Designing a minibinder against a VapC ribonuclease

The target is a VapC toxin family PIN domain ribonuclease from Acidobacteriota: MSKWVLDSSAILAALQGEPGAERVEAVIGNSQASAVNIAEVFTKLAEAGQLNKHVLDDFYSLGIEIIDFDTDQARKTAELRPVTKHLGLSLGDRSCLALAMLTKATAVTADGAWKKITFCKVDVIR

The starting binder has 66 residues: MSEEEEEIREALEYLKAQIKILARRIVERIESGDSEVTEESIEIGLRILRILIRRFRRLERELEER

Co-folded model of the target and the binder:
């Protein structure tokens, strides 16, 4: 079972060579990500004119286990809203955290606001 | 050879194969003349290739230190 769950900012940091990319690279081969976060990553690539079938094939070679978003995750994602409202976390952010909690994994992010999270393990890459 | 060392060697062989496949695909795209192959999309492919290579080198060092 994968020990890390990557949010979209962590994946994008690796793809774009942002600060902290090397920390994501170290765990990416033993990681998972919610399909919601993958949609966010692909959306950013599409906005930049970078999304096509070739790039998708390349992305899949990274070996990130993409996890379908199910009703258990939907419930957990919703339950996280009250305790994360003050941090401004999006649906995608809460989807990542929900998956990490359900799989007892460490959530990996580039967003410093996650340092305040105490209900699961979080690795802030920068 | 320990079970952990065997897992590293298996990961190295997997990564080596993936690196070869991806590098070949990138070259083929450049040579194809396909109008959908943009500089931007090639750049993302190259960044992913770099990630695979860095993982390979990291595991290589781990094995050598054992």
């Amino acid at each position: 079972m994968s020990k890390w769950v990557l949010d979209s900012s962590a994946i994008l940091a690796a793809l774009q060579g942002e600060p902290g990319a090397e920390r994501v690279e170290a765990v990416i081969g033993n990681s998972q990500a919610s399909a919601v976060n993958i949609a966010e990553v692909f959306t950013k690539l599409a906005e930049a004119g970078q999304l096509n079938k070739h790039v998708l094939d390349d992305f899949y070679s990274l070996g990130i286990e993409i996890i379908d978003f199910d009703t258990d995750q939907a419930r957990k994602t919703a339950e996280l809203r009250p305790v994360t409202k003050h941090l401004g976390l999006s649906l995608g952010d809460r989807s990542c955290l929900a998956l990490a909690m359900l799989t007892k994994a460490t959530a990996v992010t580039a967003d410093g606001a996650w340092k305040k999270i105490t209900f699961c393990k979080v690795d802030v890459i920068r | 050879m320990s079970e952990e060392e065997e897992e590293i060697r298996e990961a190295l062989e997997y990564l080596k194969a993936q690196i070869k496949i991806l590098a070949r695909r990138i070259v083929e795209r450049i040579e194809s003349g396909d109008s959908e192959v943009t500089e931007e999309s090639i750049e993302i492919g190259l960044r992913i290739l770099r990630i695979l290579i860095r993982r390979f080198r990291r595991l290589e060092r781990e094995l050598e230190e054992r």

The site is mostly helical. Binder helix 1 meets target His54 and Asp58, while helix 2 runs past target Gln50, Leu15 and Leu62 to Glu25. Everything said here about structures and binding comes from computation, not measurement. Each candidate makes swaps in the reference, the best binder so far, and is compared with it.

What does changing glutamate 40 to leucine in helix 2 do?

Prediction: The swap is computed to be neutral. Either side chain rests against target Gln50, suggesting that this contact needs no charge.

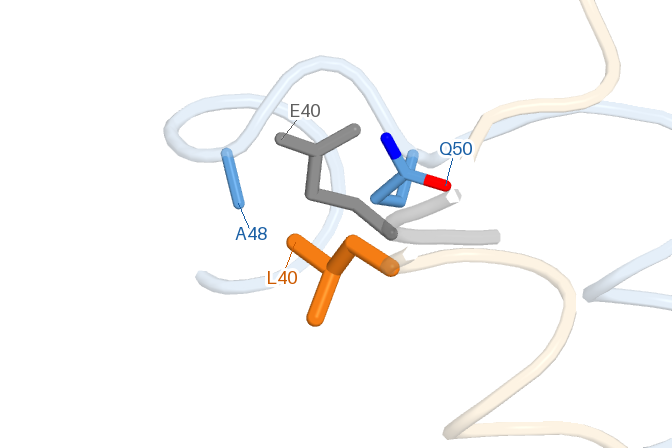
Glutamate 40 to leucine near target Ala48 and Gln50, with the old side chain gray, the new orange and the target blue. These views use one predicted model apiece and draw its polar contacts as dashes; the text goes by what most predictions agree on, which may be fewer bonds.

What about glutamate 36 to leucine, isoleucine 48 to leucine, arginine 55 to tyrosine and arginine 58 to leucine?

Prediction: Predicted binding is far weaker. The original residues touch target Asn52, Leu15, Leu62 and Ala26, among others. The candidate cannot be placed reliably, so the cause is unclear.

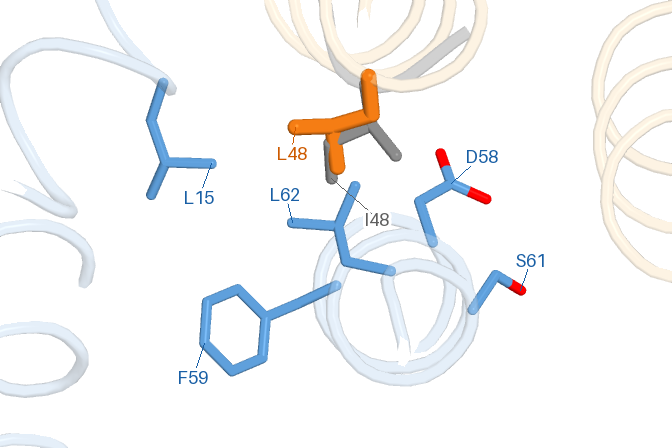
Isoleucine 48 to leucine near target Leu15, Asp58 and Leu62.

How does leucine 22 to proline in helix 1 fare?

Prediction: It is computed to be unfavorable. Proline still touches target Asp58, but binder Arg29 loses a hydrogen bond to target His54. Lacking a backbone amide hydrogen, proline may distort this stretch of helix.

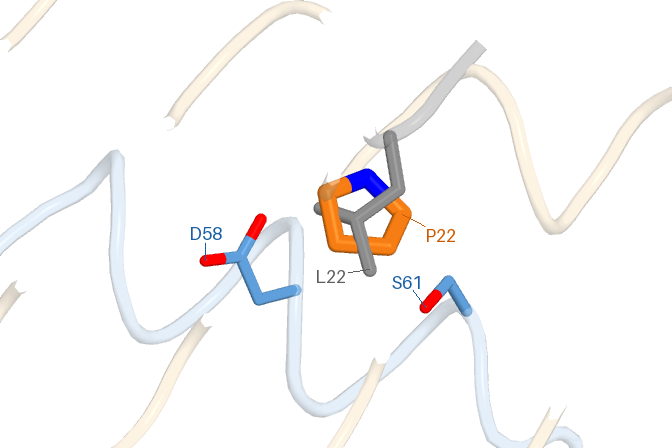
Leucine 22 to proline near target Asp58 and Ser61.

What follows from leucine 22 to arginine, arginine 25 to leucine, valine 37 to glutamine and arginine 47 to asparagine?

Prediction: The set is predicted to be neutral. The salt bridge to target Asp58 passes from binder position 25 to 22, and position 47 bonds to the backbone of target Leu15 instead of Gln16. These trades may cancel.

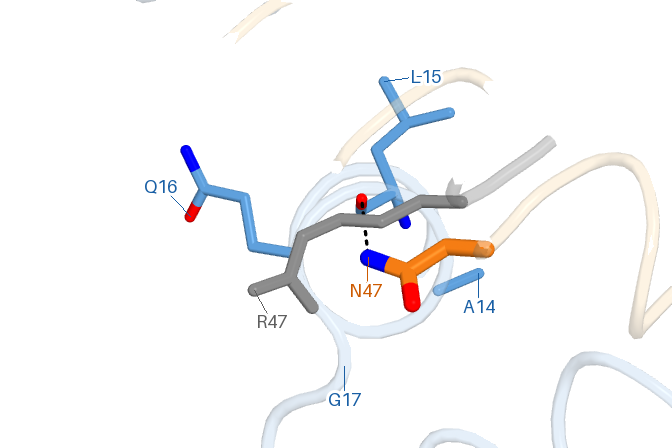
Arginine 47 to asparagine near target Leu15 and Gln16.

What does glutamate 40 to serine do?

Prediction: Predicted binding is about the same. The short serine only grazes target Gln50, so the glutamate's fuller contact appears dispensable.

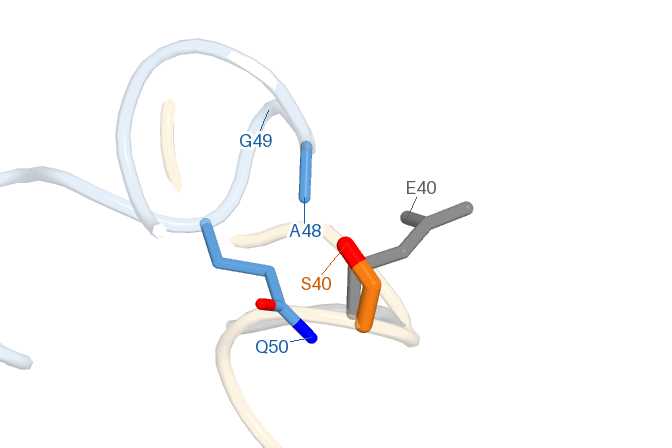
Glutamate 40 to serine near target Gly49 and Gln50.

What about serine 41 to valine in helix 2?

Prediction: It is predicted to be beneficial and enters the reference. Serine hardly reaches the target, whereas valine settles against target Val55, plausibly a better nonpolar match. Binder loop residues Asp34 and Val37 also gain contacts with target His54.

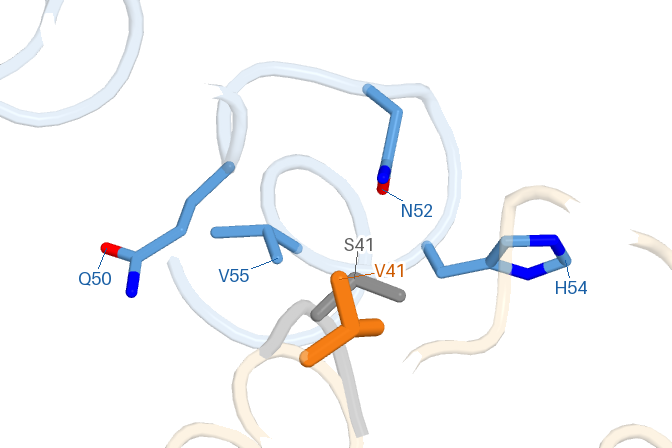
Serine 41 to valine near target Asn52, His54 and Val55.

How do isoleucine 48 to valine, arginine 50 to lysine, arginine 54 to isoleucine and arginine 58 to glutamine fare in helix 2?

Prediction: Predicted binding is stronger, and all four are carried forward. Binder Lys50 takes over the salt bridge to target Glu25 from position 54, where isoleucine now lies against that glutamate. Binder Gln58 bonds to the backbone of target Ala26, while the smaller Val48 keeps target Asp58 and Leu62 but loses Leu15. The fit around target Glu25 may explain the gain, though no swap is isolated.

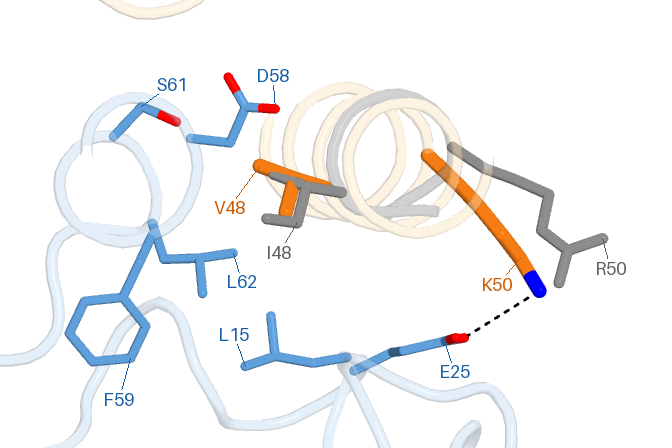
Isoleucine 48 to valine and arginine 50 to lysine near target Glu25, Asp58 and Leu62.

What comes of glutamine 18 to lysine, glutamate 31 to glycine, arginine 55 to isoleucine and glutamate 62 to alanine?

Prediction: The set is computed to be favorable and joins the reference. Unlike glutamine, the longer Lys18 steadily reaches target Ser61 and bonds to its backbone. Binder Ile55 touches target Gly29 as arginine does, and binder positions 31 and 62 make no lasting contact. The new bond may help, but the credit belongs to the group.

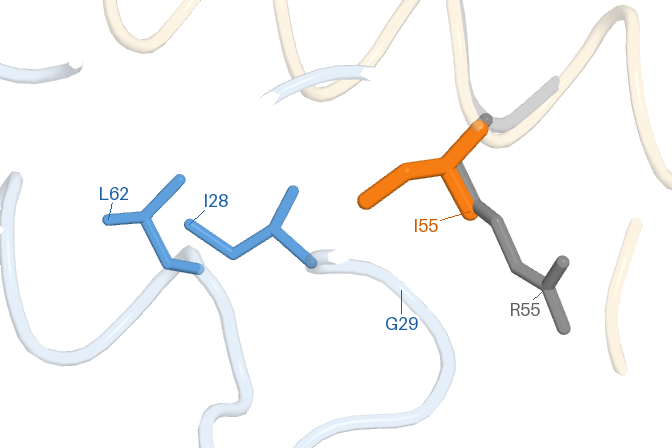
Arginine 55 to isoleucine near target Ile28, Gly29 and Leu62.

What about lysine 18 to glutamate, arginine 25 to lysine, aspartate 34 to glutamate and phenylalanine 56 to tyrosine?

Prediction: Together they are predicted to be neutral. Binder Glu18 loses the bond to target Ser61, which therefore seems inessential. Binder Lys25 pairs with target Asp57 instead of Asp58, binder Glu34 keeps the bond to target His54, and the tyrosine stays off the interface.

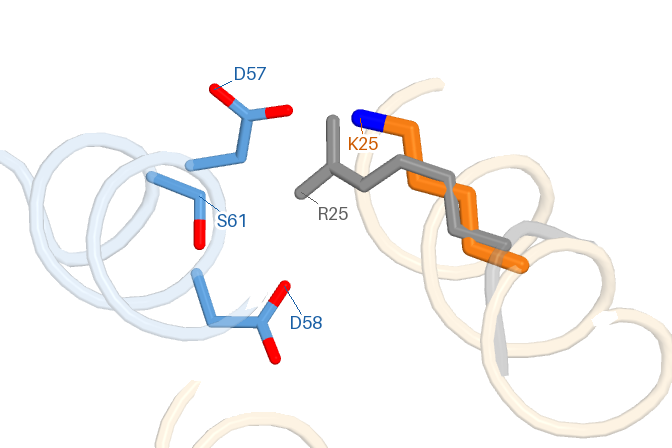
Arginine 25 to lysine near target Asp57 and Asp58.

What happens with leucine 22 to isoleucine, glutamate 36 to glutamine, lysine 50 to glutamate and isoleucine 51 to threonine?

Prediction: They are predicted to be strongly deleterious. No dependable pose emerges. Binder Glu50 might repel target Glu25, the lysine's partner, and polar threonine might suit target Leu62 less than isoleucine does.

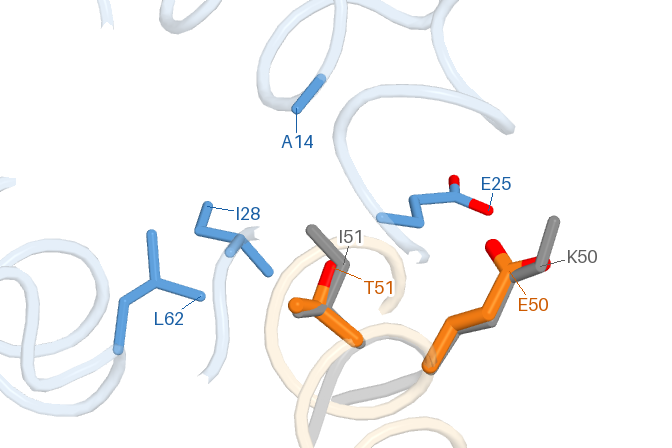
Isoleucine 51 to threonine and lysine 50 to glutamate, laid onto the reference pose near target Glu25 and Leu62.

How does tyrosine 14 to histidine in helix 1 fare?

Prediction: Predicted binding is essentially unchanged. Neither ring holds a lasting contact with the target.

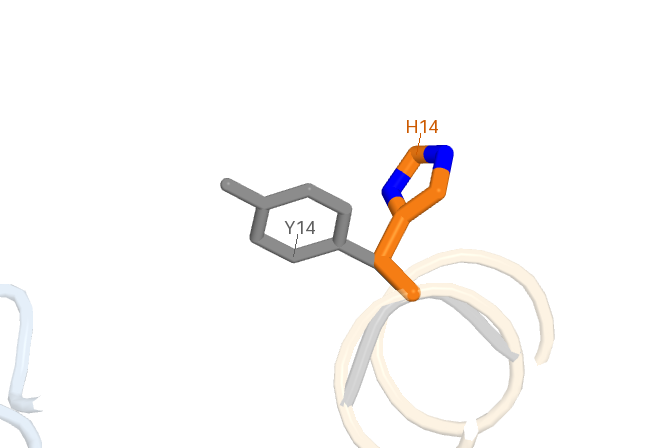
Tyrosine 14 to histidine, with no target residue near enough to draw.

What follows from lysine 18 to glutamate, glycine 45 to alanine, leucine 46 to arginine and arginine 61 to glutamate?

Prediction: The set is computed to be highly unfavorable, and its placement is uncertain. Binder Gly45 skims target Asp58 in the reference, so an added methyl might crowd it. Binder Leu46 and Arg61 have no regular target partner, so any effect there may act through the fold.

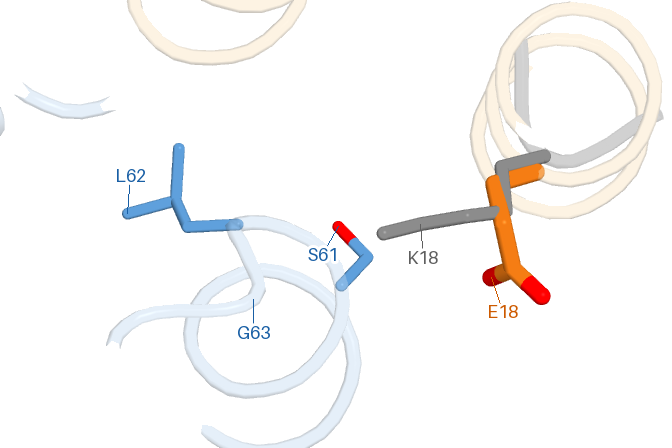
Lysine 18 to glutamate, laid onto the reference pose near target Ser61, Leu62 and Gly63.

What about lysine 18 to glutamate, arginine 25 to lysine, glycine 45 to alanine and leucine 52 to arginine?

Prediction: Predicted binding is weaker. Binder position 18 lets go of target Ser61, and position 25 loses its salt bridge. Binder Arg52 trades leucine's packing for bonds to the backbone of target Ser61 and Leu62. The first two swaps also occur in a neutral candidate, so suspicion leans toward binder Ala45 or Arg52.

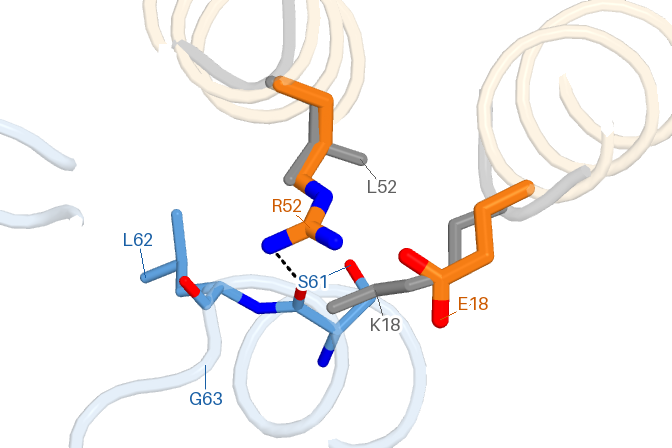
Leucine 52 to arginine and lysine 18 to glutamate near target Ser61 and Leu62.

How do lysine 18 to alanine, glutamate 36 to isoleucine, valine 41 to tryptophan and isoleucine 44 to tryptophan fare?

Prediction: Predicted binding is much weaker, with no trustworthy pose. Binder Val41 and Ile44 both lie against target Val55 in the reference, where two tryptophans may be too bulky.

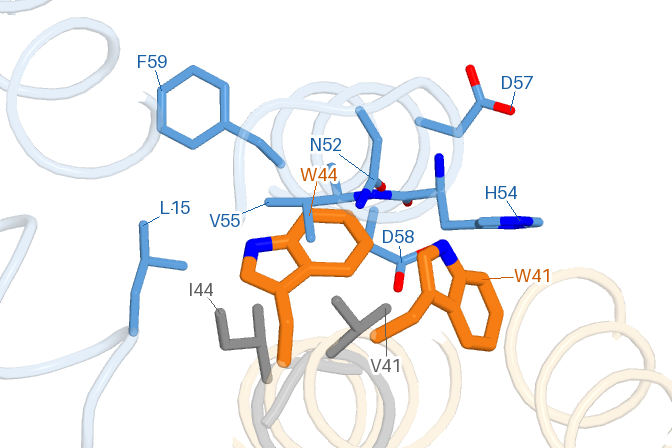
Isoleucine 44 and valine 41 to tryptophan, laid onto the reference pose near target Val55 and Asp58.

What does glutamate 60 to glutamine in helix 2 do?

Prediction: It is computed to be neutral. Neither residue engages the target, so this charge seems unimportant.

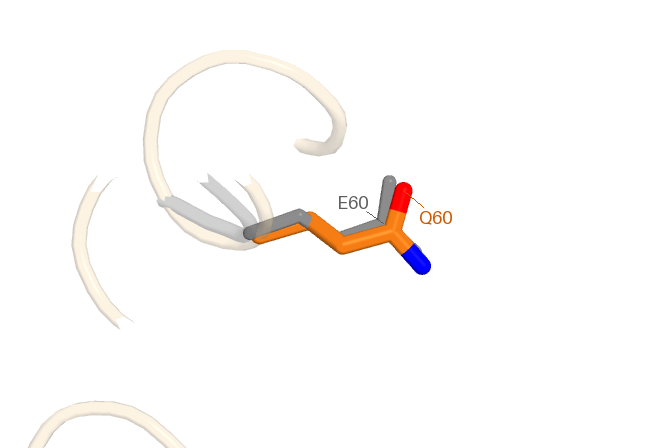
Glutamate 60 to glutamine, with no target residue near enough to draw.

What about glutamate 36 to lysine in the loop?

Prediction: The charge reversal is predicted to be neutral. The backbone hydrogen bond to target Asn52 disappears and only a light touch remains, suggesting a minor contact.

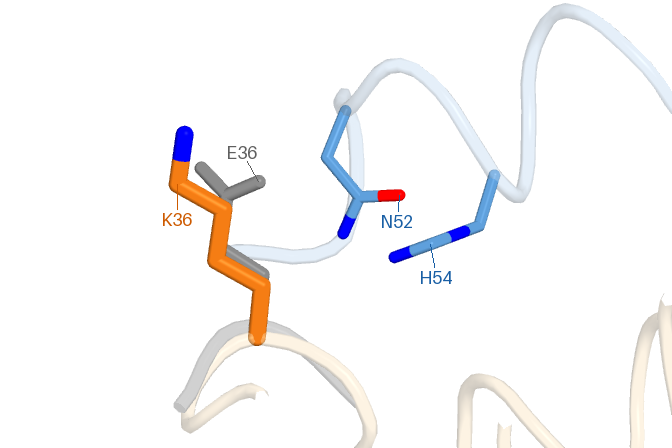
Glutamate 36 to lysine near target Asn52 and His54.

What comes of lysine 18 to arginine, arginine 25 to glutamine, aspartate 34 to glutamate and leucine 52 to phenylalanine?

Prediction: The combination is predicted to be deleterious. The first two swaps give up the bond to target Ser61 and a salt bridge to target Asp58, while the others keep their partners. Similar losses are tolerated elsewhere, so phenylalanine's bulk against target Ser61 may contribute.

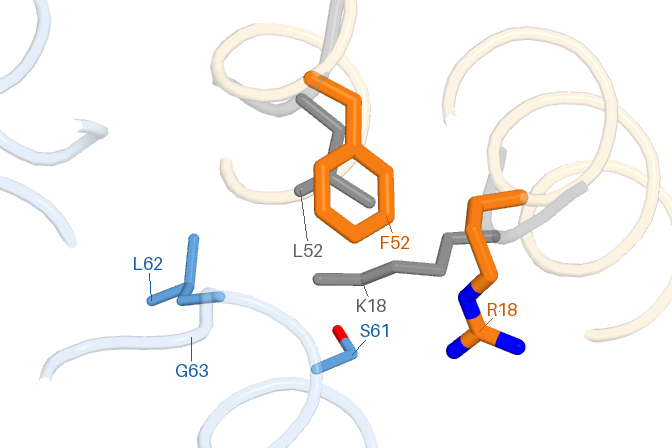
Lysine 18 to arginine and leucine 52 to phenylalanine near target Ser61 and Leu62.

How does valine 27 to proline in helix 1 fare?

Prediction: Predicted binding stays about level. Neither residue holds on to the target, yet binder Leu22 and Arg25 lose their contacts with target Asp58. The contacts do not explain why this is tolerated.

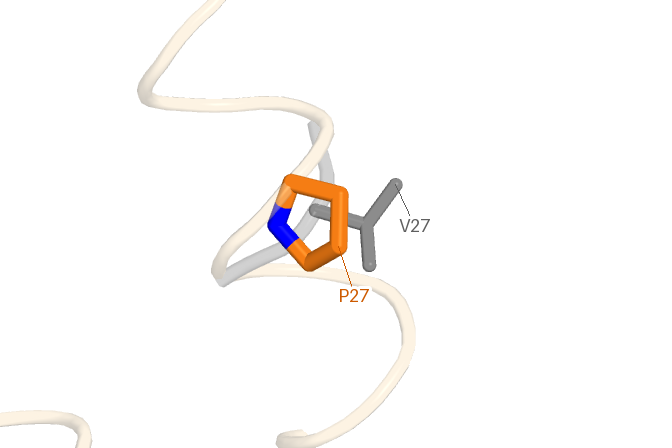
Valine 27 to proline, with no target residue near enough to draw.

What happens with arginine 25 to asparagine, glutamate 36 to alanine, isoleucine 44 to tyrosine and valine 48 to proline?

Prediction: The set is computed to be very unfavorable. The first two swaps drop contacts with target Asp58 and Asn52. The tyrosine additionally reaches target Leu45 and Gln50, but the proline loses target Leu62 and may bend helix 2.

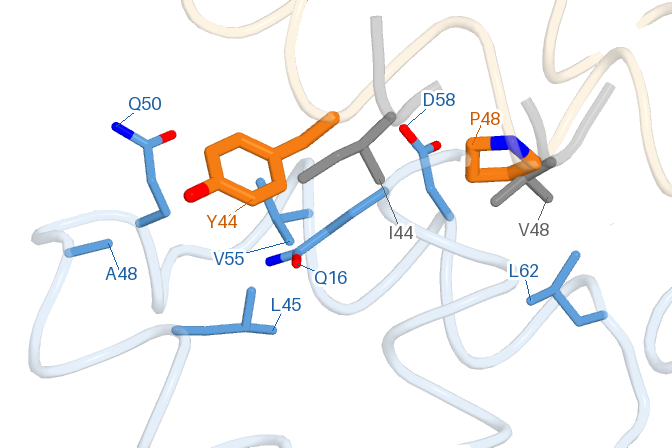
Isoleucine 44 to tyrosine and valine 48 to proline near target Leu45, Val55 and Leu62.

The best design overall is: MSEEEEEIREALEYLKAKIKILARRIVERIGSGDSEVTEEVIEIGLRVLKILIIIFRQLERALEER

It carries Lys18, Gly31, Val41, Val48, Lys50, Ile54, Ile55, Gln58 and Ala62. Its predicted binding is far stronger than the starting binder's, and its interface is modelled with confidence.

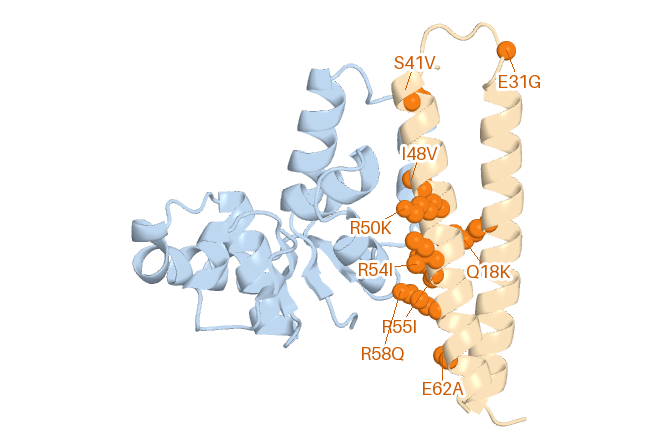
The final complex, with the target pale blue, the binder pale orange and the changed side chains as orange spheres.

What does this target want from a binder?

The predictions favor modest nonpolar side chains along helix 2: Val41 and Ile44 against target Val55, Val48 and Ile51 against target Leu62, and Leu52 against target Ser61. Only binder Val41 has its benefit isolated. Around this strip they favor positive partners for the target's acids, with binder Lys50 at target Glu25 and binder Arg29 and the more replaceable Arg25 at target Asp58. Binder Lys18, Arg47 and Gln58 add hydrogen bonds to the target backbone, while binder positions 14, 36, 40 and 60 tolerate the single swaps tried.

The predictions disfavor proline at binder position 22. Less certainly, because these swaps come in groups, they argue against proline at 48, tryptophans at 41 and 44, an acid at 50, a polar residue at 51, and enlarging binder Gly45 or Leu52.